# Antibody variants against a bacterial Schlafen AlbA-2 domain-containing protein

Target, a bacterial Schlafen AlbA-2 domain-containing protein: MKSETNRIEYKQQLINDLEKEAVAFLNYHEGGIIYIGINKTGKVVGVSDTDGDMLKIKDRLKNNIMPSCTGLFDVAVENLESKDLIKITLASGTEKPY

Starting Fv, with heavy (HC) and light (LC) chains each numbered sequentially: VH: QITLKESGPTLVKPTQTLTLTCTFSGFGGDLLLSAISWIRQPPGKALEWLASIFFIPGPRNNPSLKSRLTVTKDTSKNQVVLTMTNMDPVDTATYYCARLKKVSGFFFVIDVWGQGTLVTVSS VL: DIQMTQSPSSLSTSVGDRVTITCRASQGIDNVLAWYQQKPGKAPKLLIYAASTLQSGVASRFSGSGSGTDFTFTISSLQPEDVATYFCQQYYRNPLTFGQGTKLEIK

Predicted starting complex, target first:
């Protein structure tokens, strides 16, 4: 059973550092959560192309991290303040280092 | 300026449910990056973490107390509520709510504490 | 669970003295450790996080060091207002856990 985590990251948008941050979660003894659609001051701004960004995230995590982290992440939508956010849930990696 | 204040009953009988409210202000209007923790300190003993609640996602409870604890938020009132069932004299403690701030490495550390409220559990 | 063991449990020393308190984690926690000050009848106050990073507004006489399992908290020159109980706390993984505390008094 996965422990509840206090490791949470907030991003305004899908950016170039996604894989680096995902690797940090995979290489750690606990996983974590990345939210996309929250800016650096904590304001909910949302994601404009939710479906497009979800596909990009899944593709990048699946293909750009070695060894494979397939089955170690989940990508879902959450709505907050009438805006869509993307929630990426990452487990601790089973084949460290990544 | 961040402030937190605990409110609720100071005396509870065994088996009753404790409900404490944490009222907070000064979080800059954006509650999503701040988390609130509940911590207690029995007289003369070490501090014990009870739960944390993030405004997104939801609560994280101490596993040893998980079935007894419920933590909820009421964003319209700037409040976080702790409910703890089946109180026992060993639960007598000062109860604190506190803010967690995000720091490097994706971690959150407790940085501002409320003044605390003593809850005595006795017949 | 990660147990935090603090020593000494109490300490009595003079104004101007250097104070050292240690904290040991039962397993490695990198530098993910905080130190708190709790004055009598008051709530705890954060002094140091990330083992050695001084919290904003905290006097420079307070410092911390260590990583892994062994951590040290130091007051370089004890002041009268430093009478308090000091706690270490790991925030590396849940459940969050605290040291038993060190009660600091002035002779």
């Amino acid at each position: 059973m996965k422990s509840e985590t206090n490791r949470i990251e907030y991003k305004q948008q899908l950016i170039n550092d996604l894989e680096k941050e995902a690797v940090a979660f995979l290489n750690y003894h606990e996983g974590g959560i990345i939210y996309i659609g929250i800016n650096k001051t904590g304001k909910v701004v949302g994601v404009s192309d939710t479906d497009g960004d979800m596909l990009k995230i899944k593709d990048r995590l699946k293909n750009n991290i070695m060894p494979s982290c397939t089955g170690l992440f989940d990508v879902a939508v959450e709505n907050l303040e009438s805006k869509d956010l993307i929630k990426i849930t990452l487990a601790s990696g089973t084949e460290k280092p990544y | 300026q961040i402030t937190l204040k605990e409110s609720g009953p100071t005396l509870v009988k065994p088996t009753q449910t404790l409900t404490l409210t944490c009222t907070f202000s000064g979080f800059g209007g954006d509650l999503l990056l701040s988390a609130i923790s509940w911590i207690r300190q029995p007289p003369g003993k070490a501090l014990e973490w009870l739960a944390s609640i993030f405004f997104i996602p939801g609560p994280r409870n101490n596993p040893s107390l998980k079935s007894r604890l419920t933590v909820t938020k009421d964003t319209s009132k700037n409040q976080v509520v702790l409910t703890m069932t089946n109180m026992d004299p060993v639960d007598t403690a000062t109860y604190y709510c506190a803010r967690l701030k995000k720091v490097s490495g994706f971690f959150f550390v407790i940085d501002v504490w409320g003044q605390g409220t003593l809850v005595t559990v006795s017949s | 669970d990660i147990q935090m063991t603090q020593s000494p449990s109490s300490l009595s020393t003079s104004v101007g003295d250097r104070v050292t308190i240690t904290c040991r984690a039962s397993q490695g926690i990198d530098n993910v450790l905080a130190w708190y000050q709790q004055k009598p009848g008051k709530a705890p106050k954060l002094l140091i996080y990330a083992a050695s990073t001084l919290q904003s507004g905290v006097a420079s006489r307070f410092s911390g060091s260590g990583s892994g399992t062994d951590f040290t908290f130091t007051i370089s020159s004890l002041q009268p207002e430093d009478v308090a109980t000091y706690f270490c706390q790991q925030y590396y993984r849940n459940p969050l856990t605290f040291g038993q505390g060190t009660k600091l008094e002035i002779k």

All structures and binding effects here are predictions from computer-generated interfaces, not measurements.

## CDR-H3 beside the target's Arg7–Tyr10 strand

The first variant, HC F106G, outperforms the starting sequence in silico. HC Phe106 lies against target Arg7, Glu9, Glu21, Ala24 and Phe25. Glycine gives up that packing, but its backbone hydrogen-bonds to the target's Ile8 backbone and to Glu9. Removing the ring probably lets the loop settle against the strand. This variant becomes the parent sequence.

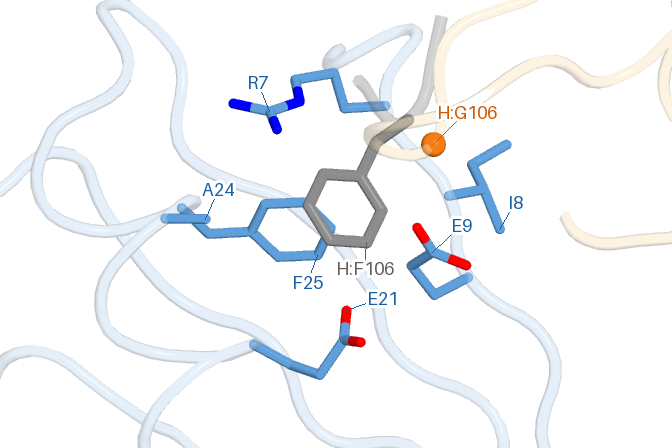
HC F106G near target Ile8, Glu9 and Phe25, with the old side chain gray, the new residue orange and the target's residues blue. Dashes in these pictures mark polar contacts in a single prediction; the discussion ignores those that don't recur across predictions.

With HC G106Q, the modelled interface deteriorates. Glutamine keeps the backbone bond to target Ile8, hydrogen-bonds to Glu9 and reaches Phe25, while HC Phe55 loses touch with target Leu80. The local contacts look reasonable, so the cost may lie in making room for a side chain. Glycine stays.

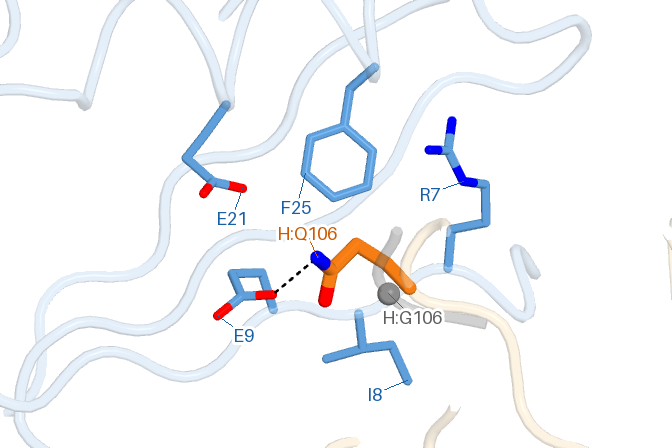
HC G106Q beside target Ile8, Glu9 and Phe25.

HC G106Y underperforms the parent sequence in silico and is dropped. Tyrosine recovers the original phenylalanine's packing and adds a hydrogen bond to target Glu21, but the backbone bonds to Ile8 and Glu9 disappear. Close approach to the strand seems to be worth more than aromatic packing here.

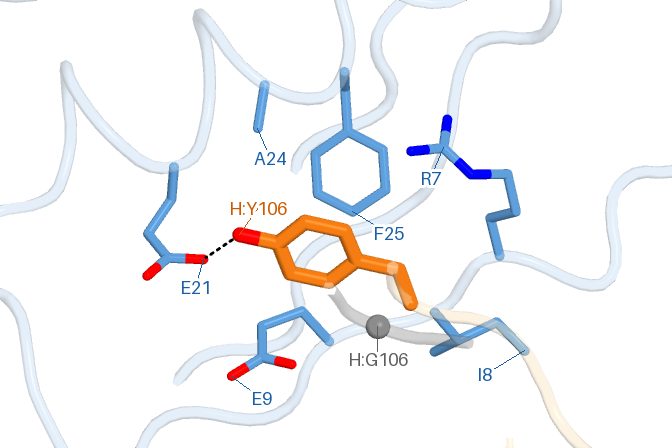
HC G106Y among target Arg7, Glu9, Glu21 and Phe25.

## Hydrophobic contacts across the heavy-chain loops

HC I56W, in CDR-H2, leaves the modelled interface about level. Isoleucine rests on target Tyr35 and Leu80 and bonds to Tyr10 through its backbone. Tryptophan keeps that packing and hydrogen-bonds to target Tyr35 and Glu78, while the Tyr10 bond passes to HC Leu32. The wider reach brings no net gain, so isoleucine remains.

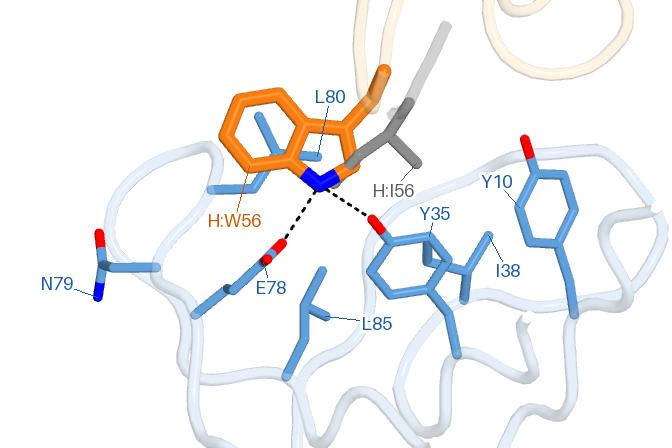
HC I56W with target Tyr10, Tyr35, Glu78 and Leu80.

In CDR-H3, HC F107I performs much like the parent sequence in silico. Either side chain packs against target Arg7 and Tyr28, which suggests that nonpolar bulk is enough and a ring is optional. The mutation is not carried forward.

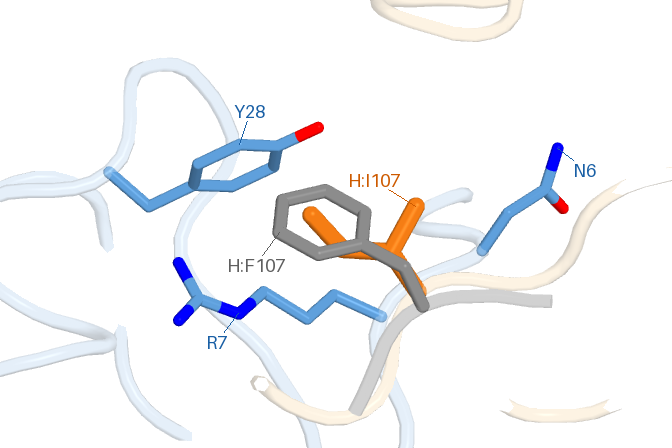
HC F107I next to target Arg7 and Tyr28.

The CDR-H1 mutation HC L33D makes the modelled interface deteriorate sharply. Leucine sits against target Tyr10 and Gly42, whereas with aspartate the antibody cannot be placed reliably on the target. A likely reason is the cost of stripping water from a carboxylate at a nonpolar contact. Leucine is retained.

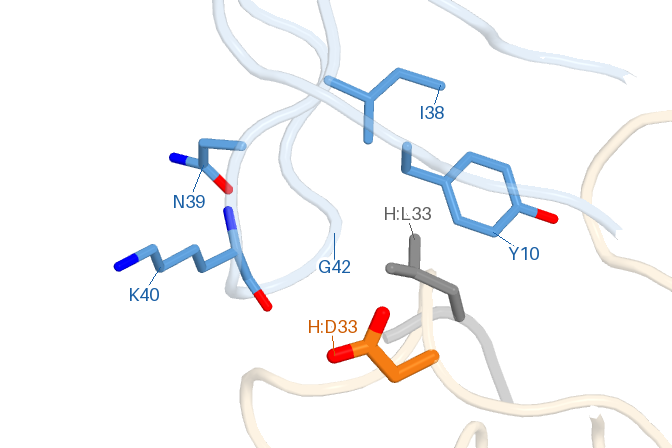
HC L33D laid onto the earlier design's pose, near target Tyr10, Ile38 and Gly42.

## CDR-L3 and CDR-H3 along target Asn6–Tyr10

LC Y91N, in CDR-L3, underperforms in silico by a wide margin and is discarded. The tyrosine only grazes target Asn6, yet the asparagine variant has no dependable predicted binding mode. Direct contacts do not explain so large a loss. The ring may support the neighbouring antibody loops.

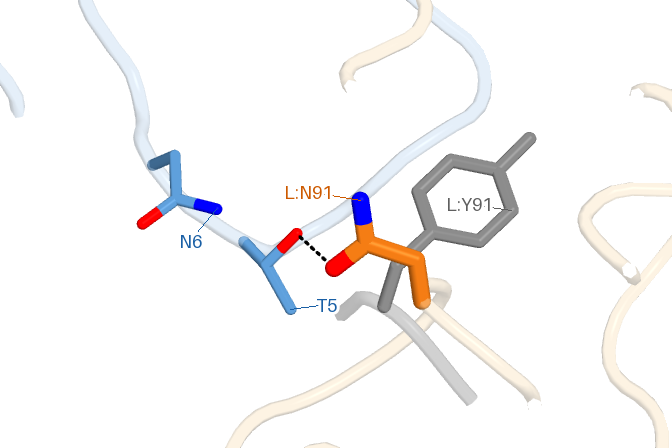
LC Y91N beside target Thr5 and Asn6.

Back in CDR-H3, the modelled interface deteriorates with HC G106M. Methionine reaches target Glu21 and Phe25 but forfeits the backbone bonds to Ile8 and Glu9, and HC Phe108 comes away from target Ile8. Aromatic, polar and flexible nonpolar residues all trail glycine here, which points to size as the problem. The parent sequence keeps glycine.

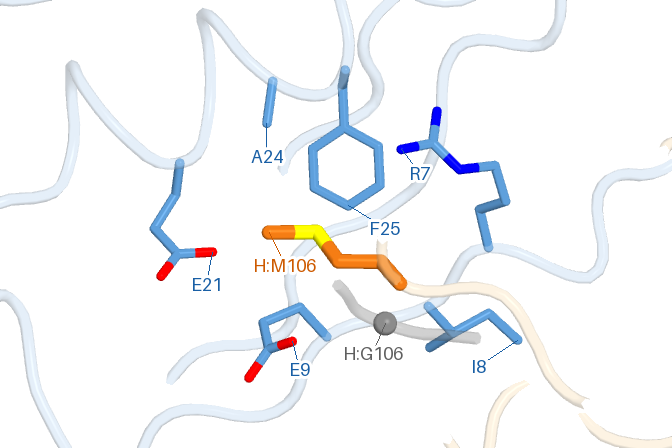
HC G106M with target Ile8, Glu9, Glu21 and Phe25.

HC K102M, in the same loop, roughly ties with the parent sequence in silico and is not adopted. Lysine forms a salt bridge with target Glu9 and lies along Glu9 and Tyr10, while methionine keeps only the Tyr10 contact. The salt bridge apparently adds little, perhaps because desolvating the charges offsets their attraction.

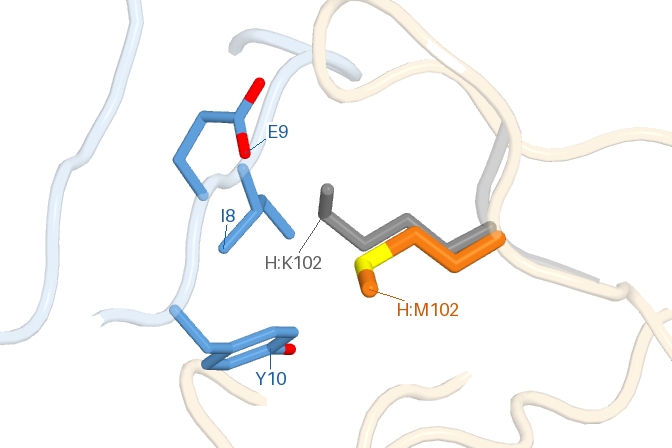
HC K102M near target Glu9 and Tyr10.

The HC F108Q variant underperforms in silico, so phenylalanine stays in this CDR-H3 position. Glutamine trades packing against target Ile8 for a hydrogen bond to the Asn6 backbone, and HC Gly106 loses its bonds to target Ile8 and Glu9. The ring probably both covers a hydrophobic side chain and holds the loop in register with the strand.

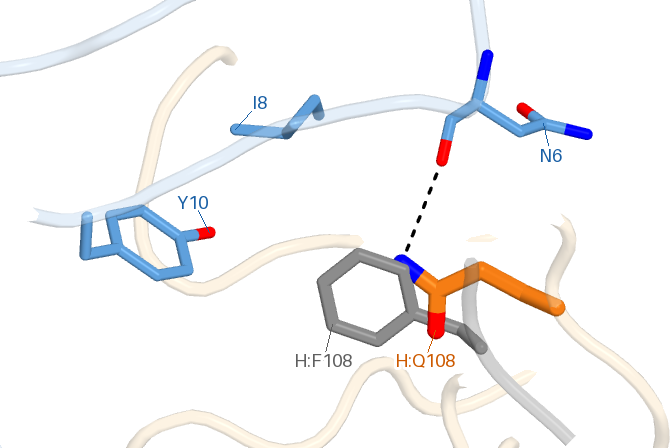
HC F108Q alongside target Asn6, Ile8 and Tyr10.

## CDR-H2 and CDR-H1 at the target's loops

With HC R60Y in CDR-H2, the modelled interface is essentially unchanged. Arginine hydrogen-bonds to the backbone of target Ser3 and Thr5 and makes a salt bridge with Glu4. Tyrosine instead lies against Glu4 and Thr5, and new CDR-H1 contacts with target Tyr10 and Thr41 may help make up the difference. Arginine is kept.

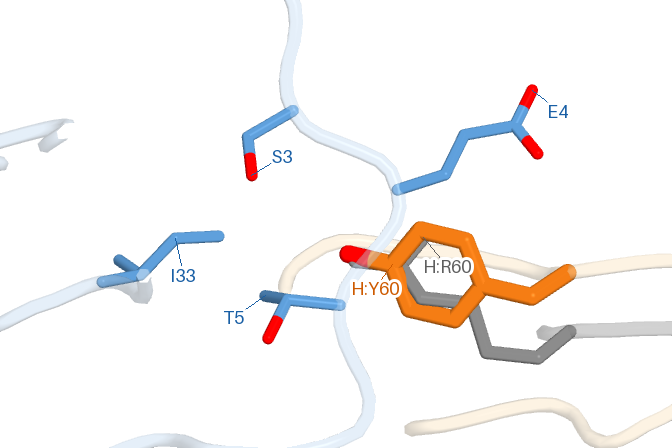
HC R60Y by target Ser3, Glu4 and Thr5.

HC G29S, in CDR-H1, makes no appreciable difference in silico and is left out. Glycine only brushes target Thr41, and serine finds no lasting partner, as might be expected at the margin of the site.

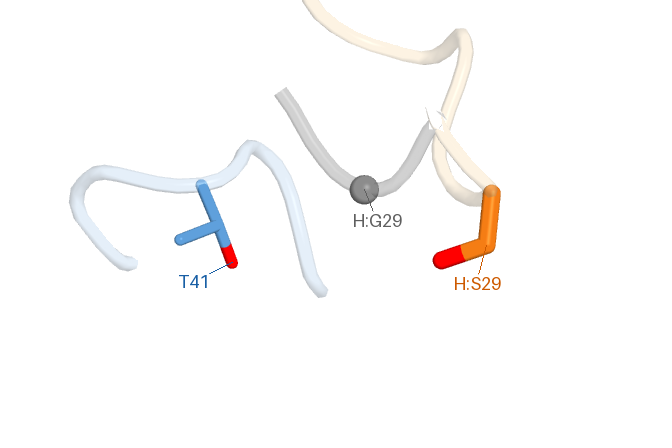
HC G29S near target Thr41.

## The CDR3 loops at target Tyr10 and Tyr28

With HC K102H, the modelled interface improves greatly. Histidine gives up lysine's salt bridge to target Glu9, stays against Tyr10 and hydrogen-bonds to the Ile8 backbone. Elsewhere, HC Phe54 gains contact with target Asn6, and HC Arg60 bonds to the target's Glu4 backbone. The compact ring plausibly holds a polar nitrogen at a good distance from the strand while still packing. This variant is the new parent sequence.

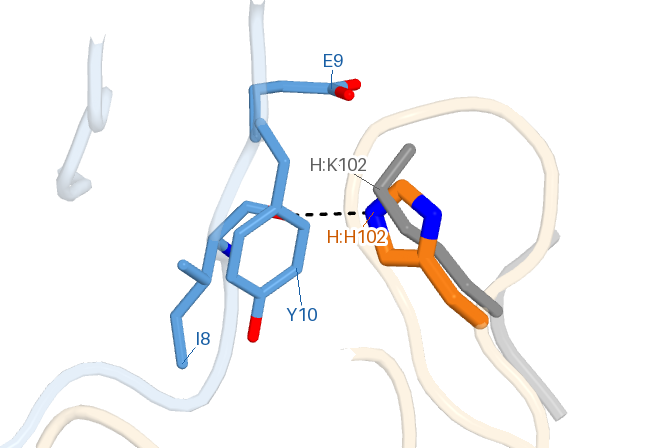
HC K102H beside target Ile8, Glu9 and Tyr10.

LC Y92F, in CDR-L3, is on a par with that sequence in silico and is not taken up. Phenylalanine preserves the backbone-mediated bonds to target Asn6 and Tyr28, still packs against Tyr28 and also touches His29. The hydroxyl appears dispensable.

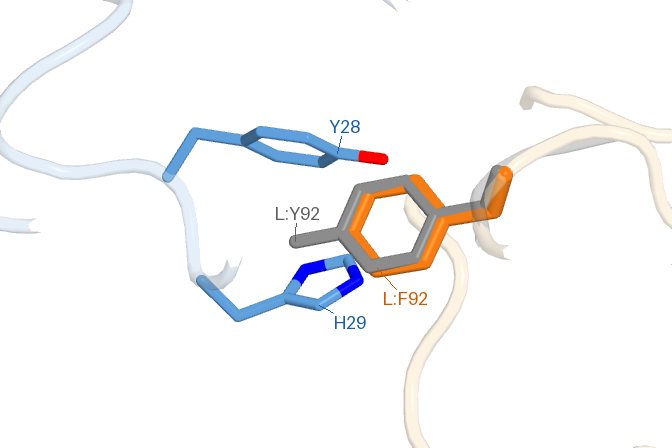
LC Y92F with target Tyr28 and His29.

## CDR-H2 and CDR-H3 at the target's N-terminus and strands

HC R60F heavily underperforms in silico, and arginine remains. Its hydrogen bonds to the backbone of target Glu4 and Thr5 vanish, and phenylalanine hardly reaches Ser3 and Thr5. HC Phe54, Ile56 and Pro57 lose contacts too, suggesting that much of CDR-H2 loosens. Tyrosine may be tolerated because it stays packed against this segment, although that comparison uses an earlier parent sequence.

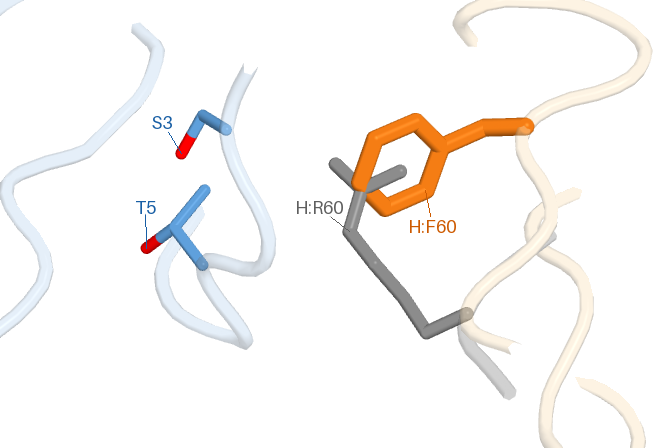
HC R60F near target Ser3 and Thr5, with the old binder laid onto the new pose.

After HC H102R, the modelled interface deteriorates severely. Arginine still lies against target Tyr10 but lacks the bond to the Ile8 backbone, and HC Phe54 parts from target Asn6. Lysine, methionine and arginine all reach Tyr10 without making that bond, so it is the likeliest source of the advantage of histidine, which is retained.

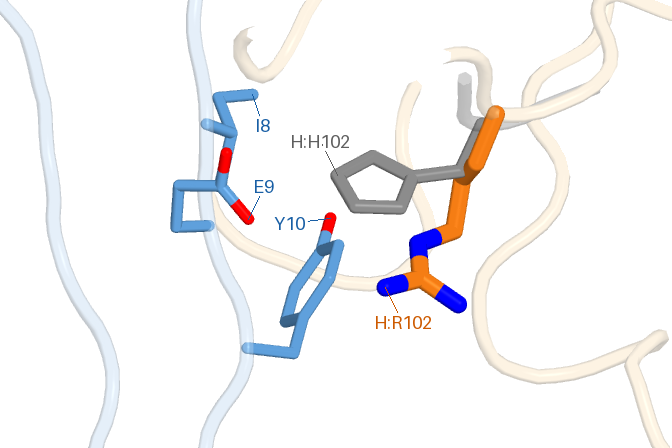
HC H102R next to target Ile8, Glu9 and Tyr10.

HC P57D, in CDR-H2, outperforms the parent sequence in silico and is carried forward. Proline packs against target Ile8 and Tyr35, whereas aspartate forms a salt bridge with Lys87. HC Ile56 takes over the contact with target Ile8, and its backbone bond to Tyr10 passes to HC Leu32, which also meets target Ile38. The gain probably comes from adding a charge pair while a neighbour keeps the hydrophobic patch covered.

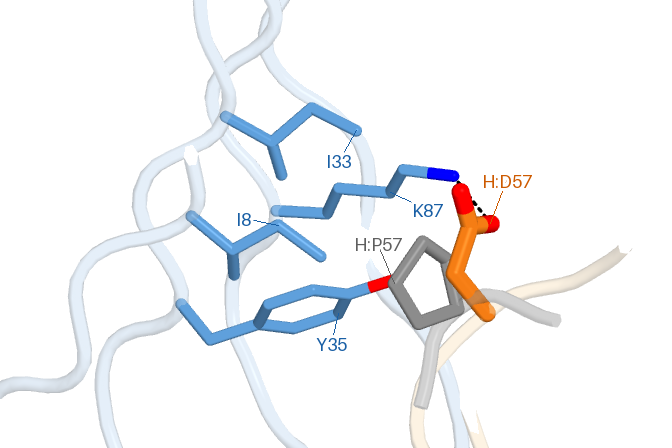
HC P57D among target Ile8, Tyr35 and Lys87.

## The interface as a whole

The best design combines HC F106G, K102H and P57D. It far outperforms the starting sequence in silico, and its interface is predicted with confidence.

Final sequence: VH: QITLKESGPTLVKPTQTLTLTCTFSGFGGDLLLSAISWIRQPPGKALEWLASIFFIDGPRNNPSLKSRLTVTKDTSKNQVVLTMTNMDPVDTATYYCARLKHVSGGFFVIDVWGQGTLVTVSS VL: DIQMTQSPSSLSTSVGDRVTITCRASQGIDNVLAWYQQKPGKAPKLLIYAASTLQSGVASRFSGSGSGTDFTFTISSLQPEDVATYFCQQYYRNPLTFGQGTKLEIK

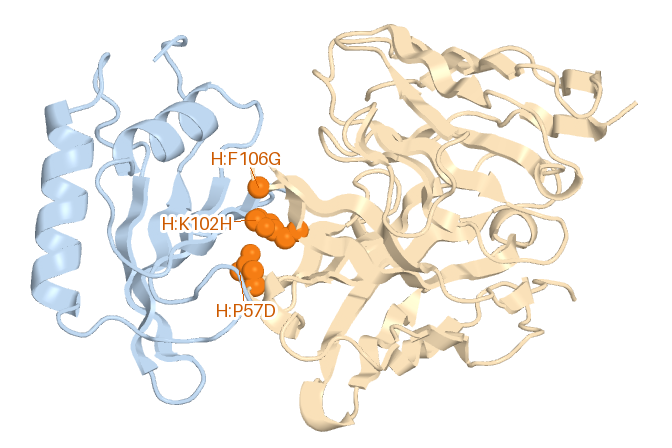
The final complex, with the target pale blue, the binder pale orange and the side chains that differ from the start as orange spheres.

The predictions favor a binder that lies close along the target's Arg7–Tyr10 strand and hydrogen-bonds to the Ile8 backbone. In CDR-H3, that means HC Gly106 for close approach, His102 for a compact polar ring and Phe108 for hydrophobic cover. Around this core, they favor nonpolar HC Leu33 against target Tyr10, acidic HC Asp57 opposite target Lys87, and a residue such as HC Arg60 that stays engaged with target Glu4 and Thr5. LC Tyr91 is worth keeping despite its sparse direct contact.

HC positions 29, 56 and 107 and LC position 92 accept the substitutions tried, with no predicted gain. The models disfavor bulky side chains at HC 106, phenylalanine at HC 60, arginine in place of HC His102, and the polar replacements tried at HC 33, HC 108 and LC 91.